# Tuning a minibinder against dTDP-4-dehydrorhamnose reductase

The starting design was a 63-residue minibinder that laid a strand along an exposed strand of dTDP-4-dehydrorhamnose reductase from Bacteroidota and rested two helices on the neighbouring surface. All structures, and every judgement of whether a swap helped binding, were computed rather than measured.

Target sequence: MNGFNLKKIKIILNWQIYHYLILIKICMPSYLVTGAEGQLGKCFKKVANEFPIHKLIFASKNKVDITRPKTLKIFFDDHPLDGIINCAAYTQVDQAEESPEKAYQINVDGIKNLIAFAEEKTLSIVNFSTDYIFDGTSKSNYSEDHTPNPLNIYGKTKYKAEILLKNAKCINTTFRVSWMFSPFGSNFVKTALNNINKKRNLCVVDDQKGRLTYGIDLARVVLSNIDQNHFFDYDCYNYALMGETTWFDLAKKIKLIKKSNCEIIPCSSKQYFTRALRPKNSILDTSRIETHLSLKILDWTSALDDCLNRIEGKI

Starting binder: DDFSGNPELAFEDEDGKILFEIFKLLQKLGKSGKIDPDDLDELFKKFNEAVKEYYKKKDKDDD

Backbone model:
């Protein structure tokens, strides 16, 4: 301190102490990210350094398994937390038809376990749901208030988790997302890119309309807003990138970007049987999140370019 | 190996090229309007069974 002024020194020290105390209390909320080794969990891990005010704990399934309450008890007893970001899910849509018990165990019983600990420890829960809670019969885009009617086991398990969270006493919100892709895990963009790079001939469904979700961008949306007082005002937000598309148009876009000569032909859902029924329209209406969280949502083609550049190591 | 939300079929090798050409012929047959729609649906069901066997064989060969 150059120059002797006790009054100014006291004011500066008190202001610095006040800011420090605010930063410790406000800027270090702590969250467990479950499913940390899955697609969305890796997206949160990828962007965590952009949000240094959060303490994010990424636990492997060996340490934190939402289907095993003992692992949760050990973890929550040892770690004071503010909330849970649940990226743990069974996401094998077609395999859920053949193994519904595993889908229910993870997507339903796992949520019951998280709710029990969140109520006991006063934790928030951020959960993720799906556009596959809808049957595709609507002529308009699906709002958060549209009555669910899932066609497949995967959708049914995710809808049951929504009901459990809606009835829970803990603070929670659910992001309904659609057609998720990222540089991580398994998704259509990675599968289609691999086939296009290998110059394989493709038949791609063209009679399903939806909106894509970029996992990296979704993780940014959550982490930039989770500490806002109004974030938990709604129990549900639809989130998806701007622009409707089809799987066929997405595959064609990847082919165009890669300048491939592979043959891609369209097919209908009747011509290509999957074990799980999928809605012909699952376009989510994102007006609620855009207004309530003041979001400017990225278009899907810009998100695709970012994803492909990351897969290829260009960024 | 993960077909969760998989809206695509990919064909490679000699058997895969044959299946891809069969699929295009079935689509042409459907557009002709000369076949009963229920019979066409059954043909596509049988085609999909053949595609499943194709992928099972490739999985075993990769082992």
């Amino acid at each position: 301190m150059n120059g002797f002024n006790l009054k100014k020194i006291k004011i500066i020290l008190n202001w610095q102490i006040y800011h420090y105390l605010i930063l410790i209390k406000i800027c270090m909320p702590s969250y467990l990210v479950t499913g940390a080794e899955g697609q969305l969990g890796k997206c949160f891990k990828k962007v965590a350094n952009e949000f240094p005010i959060h303490k994010l704990i990424f636990a492997s399934k060996n340490k934190v398994d939402i289907t095993r309450p003992k692992t949760l008890k050990i973890f929550f007893d040892d770690h004071p937390l503010d909330g849970i970001i649940n990226c743990a899910a069974y996401t094998q849509v077609d395999q859920a038809e053949e193994s519904p018990e595993k889908a229910y165990q993870i997507n339903v019983d796992g949520i019951k376990n998280l709710i029990a600990f969140a109520e006991e420890k006063t934790l928030s829960i951020v959960n993720f749901s799906t556009d596959y809670i809808f049957d595709g019969t609507s002529k308009s885009n699906y709002s958060e208030d549209h009555t669910p009617n899932p066609l497949n086991i995967y959708g049914k398990t995710k809808y049951k988790a929504e009901i459990l969270l809606k009835n829970a006493k803990c603070i929670n919100t659910t992001f309904r997302v659609s057609w998720m892709f990222s540089p991580f895990g398994s998704n259509f963009v990675k599968t289609a890119l691999n086939n296009i790079n290998k110059k394989r001939n493709l038949c791609v469904v063209d009679d399903q309309k939806g909106r894509l979700t970029y996992g990296i961008d979704l993780a940014r949306v959550v982490l930039s807003n989770i500490d806002q007082n109004h974030f938990f005002d709604y129990d549900c937000y639809n989130y998806a990138l701007m622009g409707e598309t089809t799987w066929f148009d997405l595959a064609k876009k990847i082919k165009l970007i890669k300048k491939s000569n592979c043959e891609i032909i369209p097919c209908s859902s009747k011509q290509y049987f999957t074990r799980a029924l999928r809605p012909k329209n699952s376009i989510l209406d994102t007006s609620r999140i855009e207004t309530h969280l003041s979001l400017k949502i990225l278009d899907w083609t810009s998100a695709l370019d970012d994803c492909l550049n990351r897969i290829e190591g260009k960024i | 190996d993960d077909f969760s939300g998989n809206p695509e079929l990919a064909f490679e090798d000699e058997d895969g090229k044959i299946l891809f050409e069969i699929f295009k012929l079935l689509q042409k047959l459907g557009k002709s309007g000369k076949i009963d729609p229920d019979d066409l649906d059954e043909l596509f069901k049988k085609f999909n069974e053949a595609v499943k066997e194709y992928y099972k064989k490739k999985d075993k060969d990769d082992d």

Binder residues P7, L9 and F11 paired through backbone hydrogen bonds with target V205, C203 and N201. On the binder's first helix, F20 and F23 covered a nonpolar patch around target C203 and I265. On its second, F44, K45 and N48 met the target loop carrying Q271 and F273. Each trial modified the best design so far, called the incumbent.

## 1. F20R and K24Y

The predicted affinity of the F20R/K24Y variant came out behind that of the starting design. Binder F20 had packed against target N201, C203, E263 and I265, while binder K24 had formed a salt bridge with E263. The variant could not be placed reliably. Losing the aromatic packing, the charge pair or both may have been responsible.

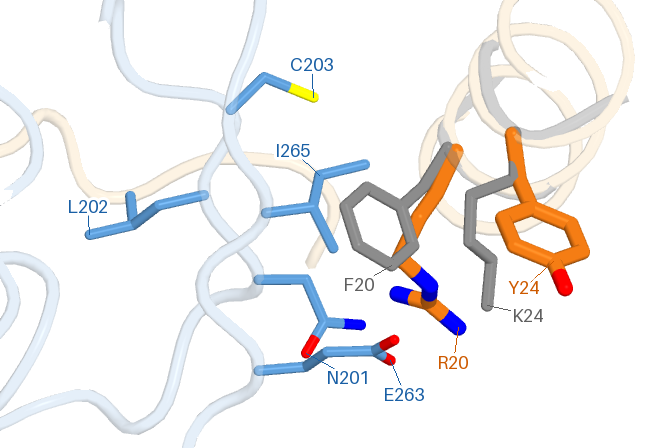
F20R and K24Y are overlaid on the earlier pose near target C203, E263 and I265, with old side chains gray, new ones orange and target residues blue. Throughout, dashed lines are the polar contacts of just the one model drawn; the text goes by what most predictions agree on, which may be fewer bonds.

## 2. F3Y and E8M

With F3Y and E8M applied, modelled binding was enhanced, and this variant became the incumbent. Binder E8 had hydrogen-bonded to target N195 while lying against nonpolar F188 and A192. Methionine gave up that bond but extended the packing to target T191 and V204, a surface that plausibly preferred a flexible, uncharged chain. Binder Y3 made no lasting contact, so E8M was the likelier contributor, although neither swap was tried alone.

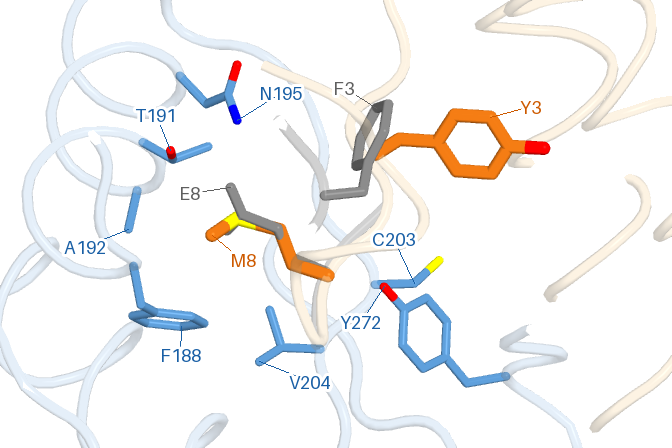
E8M and F3Y are shown with target F188, T191, A192, N195 and V204.

## 3. S4Y and P7D

The complex with the S4Y/P7D variant was predicted to be about as tight as the incumbent's, so neither swap was kept. Binder position 4 only grazed the target before and after. Aspartate at binder position 7 retained the backbone bond to target V205 and traded proline's packing on that residue for a hydrogen bond to target W247, perhaps an even exchange.

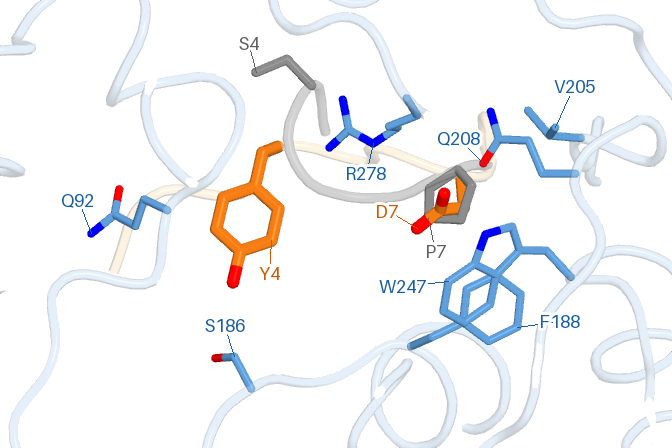
P7D and S4Y are shown with target S186, F188, V205 and W247.

## 4. N6F and F11L

The N6F/F11L variant was expected to bind far more tightly than the incumbent, and replaced it. Binder N6 had touched target T191 and made a backbone hydrogen bond to target Y272. Phenylalanine lost that bond but spread across target N187, F188 and T191, probably burying more surface. Binder L11 kept the backbone pairing with target N201 and lost contact with C203, which binder L9 now covered. The new ring offered a plausible explanation, but this trial did not separate the swaps.

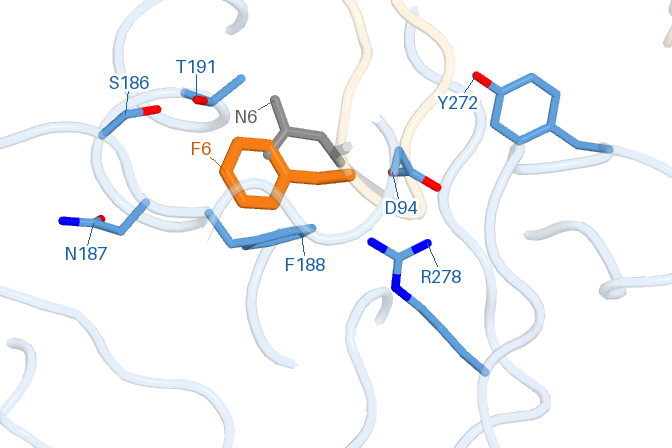
N6F is shown with target N187, F188, T191 and Y272.

## 5. S4D and P7L

S4D with P7L brought a large loss in predicted affinity. Where serine had hardly engaged, binder D4 gained hydrogen bonds to the target backbone at V93, D94 and Q95, plus a salt bridge with target R278. However, it sat near the like charge of D94. Binder L7 lost packing on target V205, and binder F6 left target N187 and F188. Repulsion and disturbed packing may have outweighed the new polar bonds.

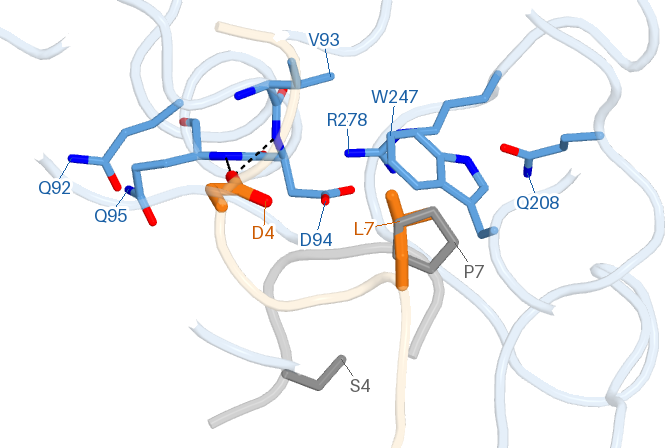
P7L and S4D are shown with target V93, D94, W247 and R278.

## 6. M8Y and F44S

Set against the incumbent, the computed affinity of the M8Y/F44S variant fell far behind. Binder M8 had nestled among target F188, T191, A192, L202 and V204, and binder F44 had leaned on target Q271. No dependable bound arrangement emerged. Tyrosine might have crowded the methionine site, while serine offered little surface to replace a ring.

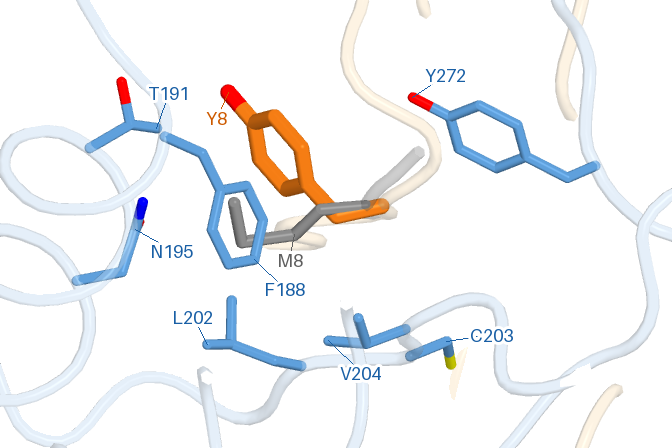
M8Y is shown with target F188, T191, L202 and V204.

## 7. D1N

With D1N applied, predicted binding was roughly maintained, and the incumbent stayed. Binder D1 had formed salt bridges with target K198 and R200, whereas asparagine found no stable partner. Those bridges apparently contributed little, as is common at a mobile chain end where water competes for charges.

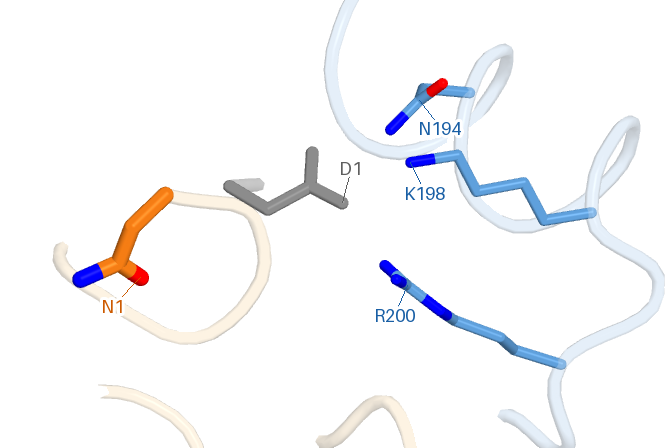
D1N is shown with target N194, K198 and R200.

## 8. D2S and N48A

The complex with the D2S/N48A variant was modelled as far weaker than the incumbent's. Binder D2 had only brushed the target, and serine made no consistent contact. Binder N48 had hydrogen-bonded to the backbone of target Q271 and F273 and packed against Y272 and F273. Alanine, whose side chain cannot form such bonds, scarcely reached F273. Losing the amide was the likelier cause, though D2S could not be excluded.

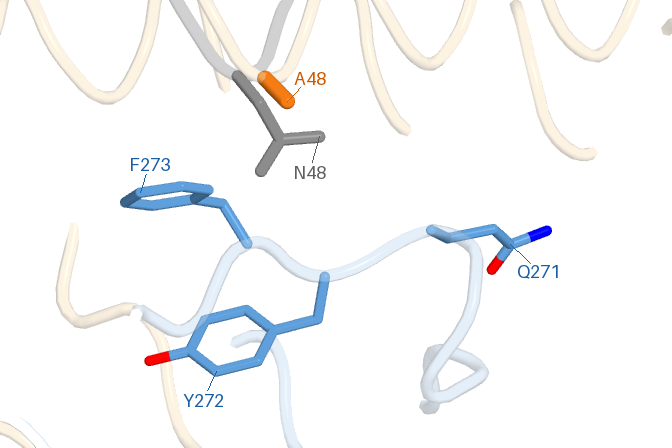
N48A is shown with target Q271, Y272 and F273.

## 9. F44L and N48W

The F44L/N48W variant was expected to bind much less tightly than the incumbent. Binder L44 still touched target Q271. Binder W48 packed against target C203 and Q271 but lost asparagine's bonds to the loop backbone, and binder E21 now lay near the like charge of target E263. Together with trial 8, this suggested that bulk could not replace well-placed hydrogen bonds, although both trials included another swap.

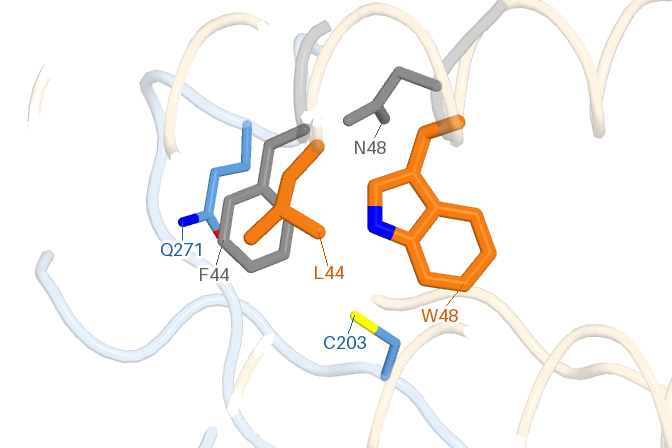
N48W and F44L are shown near target C203 and Q271, with the old binder overlaid on the new pose.

## 10. M8Y

M8Y alone produced a large loss in predicted affinity. As in trial 6, the binder could not be positioned with confidence, so this swap did harm even without F44S. The hollow around target F188, L202 and V204 had accepted methionine but probably could not fit a rigid ring with a polar tip.

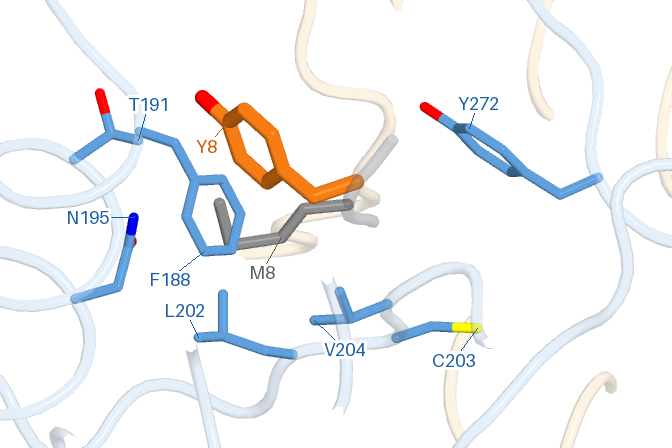
M8Y is shown with target F188, N195, L202 and V204.

## 11. M8L and L9A

The modelled affinity of the M8L/L9A variant came out far behind the incumbent's, and no trustworthy complex was found. Branched leucine may have fitted poorly where binder M8 had reached target L202 and V204. Alanine could in principle keep binder L9's backbone bond, but lacked the side chain that had covered target C203 and Y272. Either swap could have caused the drop.

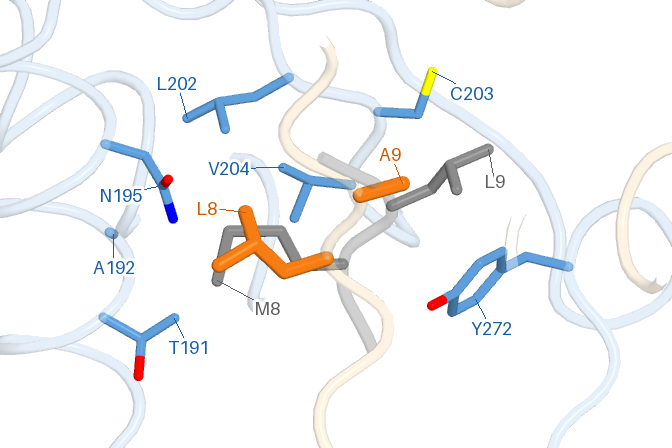
M8L and L9A are shown with target L202, C203, V204 and Y272.

## 12. F6L

With F6L applied, computed binding was reduced. Binder L6 still touched target T191 but no longer reached N187 or F188, and binder M8 lost contact with target L202. This single swap supported the reading of trial 4: the broad ring seemed to supply packing that a smaller nonpolar chain could not.

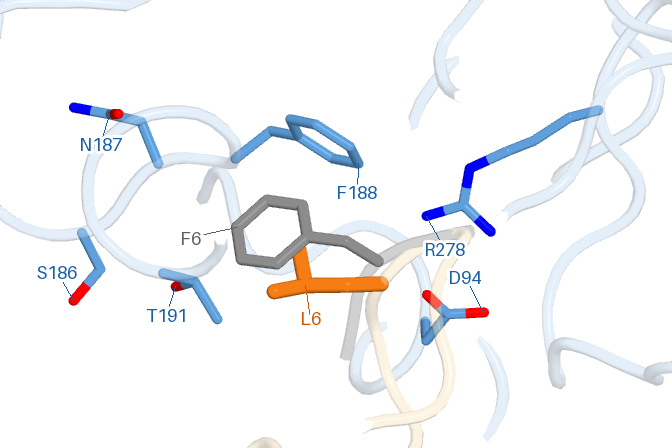
F6L is shown with target N187, F188 and T191.

## 13. D41Y

The complex with the D41Y variant was predicted to be tighter than the incumbent's, and the swap was carried forward. Binder D41, paired with target K270 at the start, had only marginal contact with it by this stage. Tyrosine instead packed against target F273. Replacing an underused charge with aromatic contact probably explained the gain, even though binder P7 lost its packing on target F188.

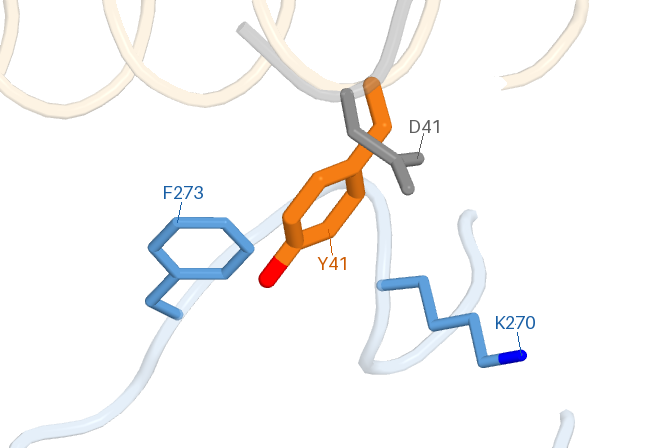
D41Y is shown with target K270 and F273.

## 14. K17D

The K17D variant was expected to bind less tightly than the new incumbent. Both residues merely skimmed target N201, so direct contacts did not explain the result. Binder E21 did end up near target E263, hinting that extra negative charge on this helix was unfavorable.

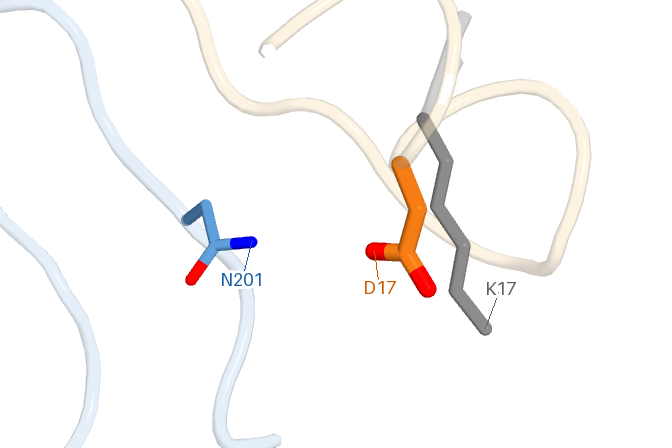
K17D is shown with target N201.

## 15. F23N

F23N led to a large loss in predicted affinity. Binder F23 had spanned target C203, I265, C267 and Q271, and the variant had no convincing placement. A small polar amide presumably could not cover this mostly nonpolar patch.

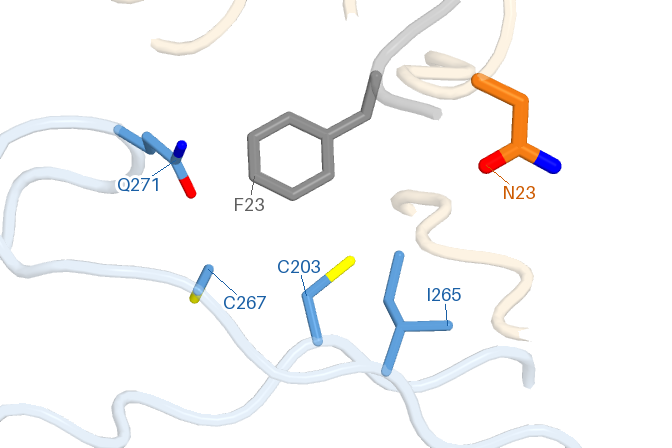
F23N is overlaid on the earlier pose near target C203, I265, C267 and Q271.

## 16. L11V and F20N

The computed affinity of the L11V/F20N variant fell far behind the incumbent's, and its bound position was uncertain. Binder L11 had contributed a backbone bond to target N201, which valine could also make. Removing binder F20 from target C203 and I265 therefore seemed the likelier cause, echoing trial 1, though position 20 was never changed alone.

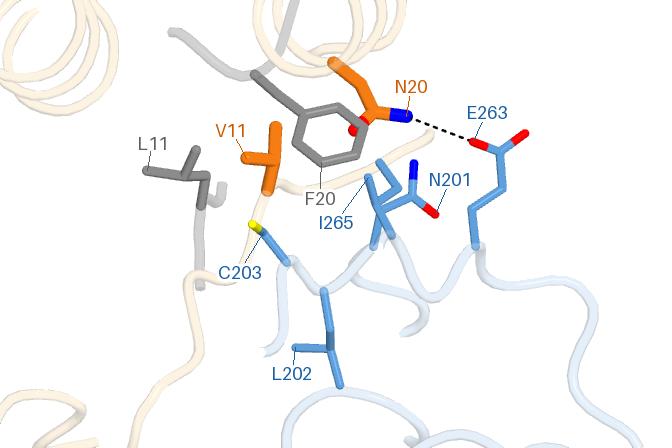
F20N and L11V are shown with target N201, C203, E263 and I265.

## The best design

The best design carried F3Y, N6F, E8M, F11L and D41Y. It was predicted to bind far better than the start, with a confidently modelled interface.

Final binder: DDYSGFPMLALEDEDGKILFEIFKLLQKLGKSGKIDPDDLYELFKKFNEAVKEYYKKKDKDDD

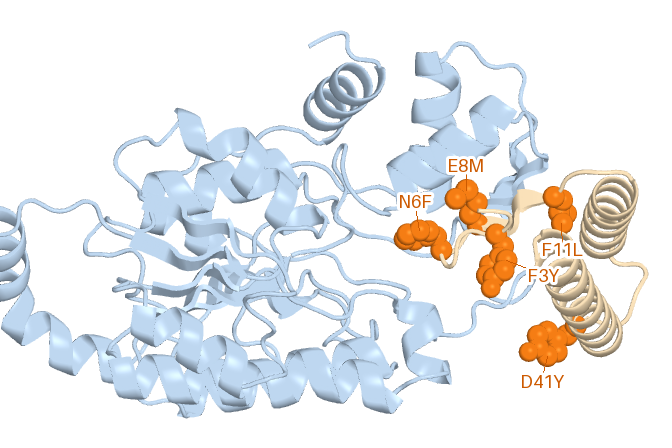
The final complex is shown with the target pale blue, the binder pale orange and side chains that differ from the start as orange spheres.

## What this target wants

The predictions favored a binder strand paired with target N201, C203 and V205, supported by nonpolar packing. Near target F188 and T191, they preferred an aromatic ring at binder position 6 and flexible methionine at 8. Over target C203 and I265, they favored phenylalanine at binder position 23 and probably at 20. The target loop around F273 was best served by tyrosine at binder position 41 and, apparently, a hydrogen-bonding asparagine at 48.

On the binder, the predictions argued against tyrosine at 8, leucine at 6, polar replacements at 20 or 23, and aspartate at 17. Paired swaps also cautioned against trimming binder L9 or placing an acid beside target D94. The salt bridges at the binder's N-terminus appeared dispensable.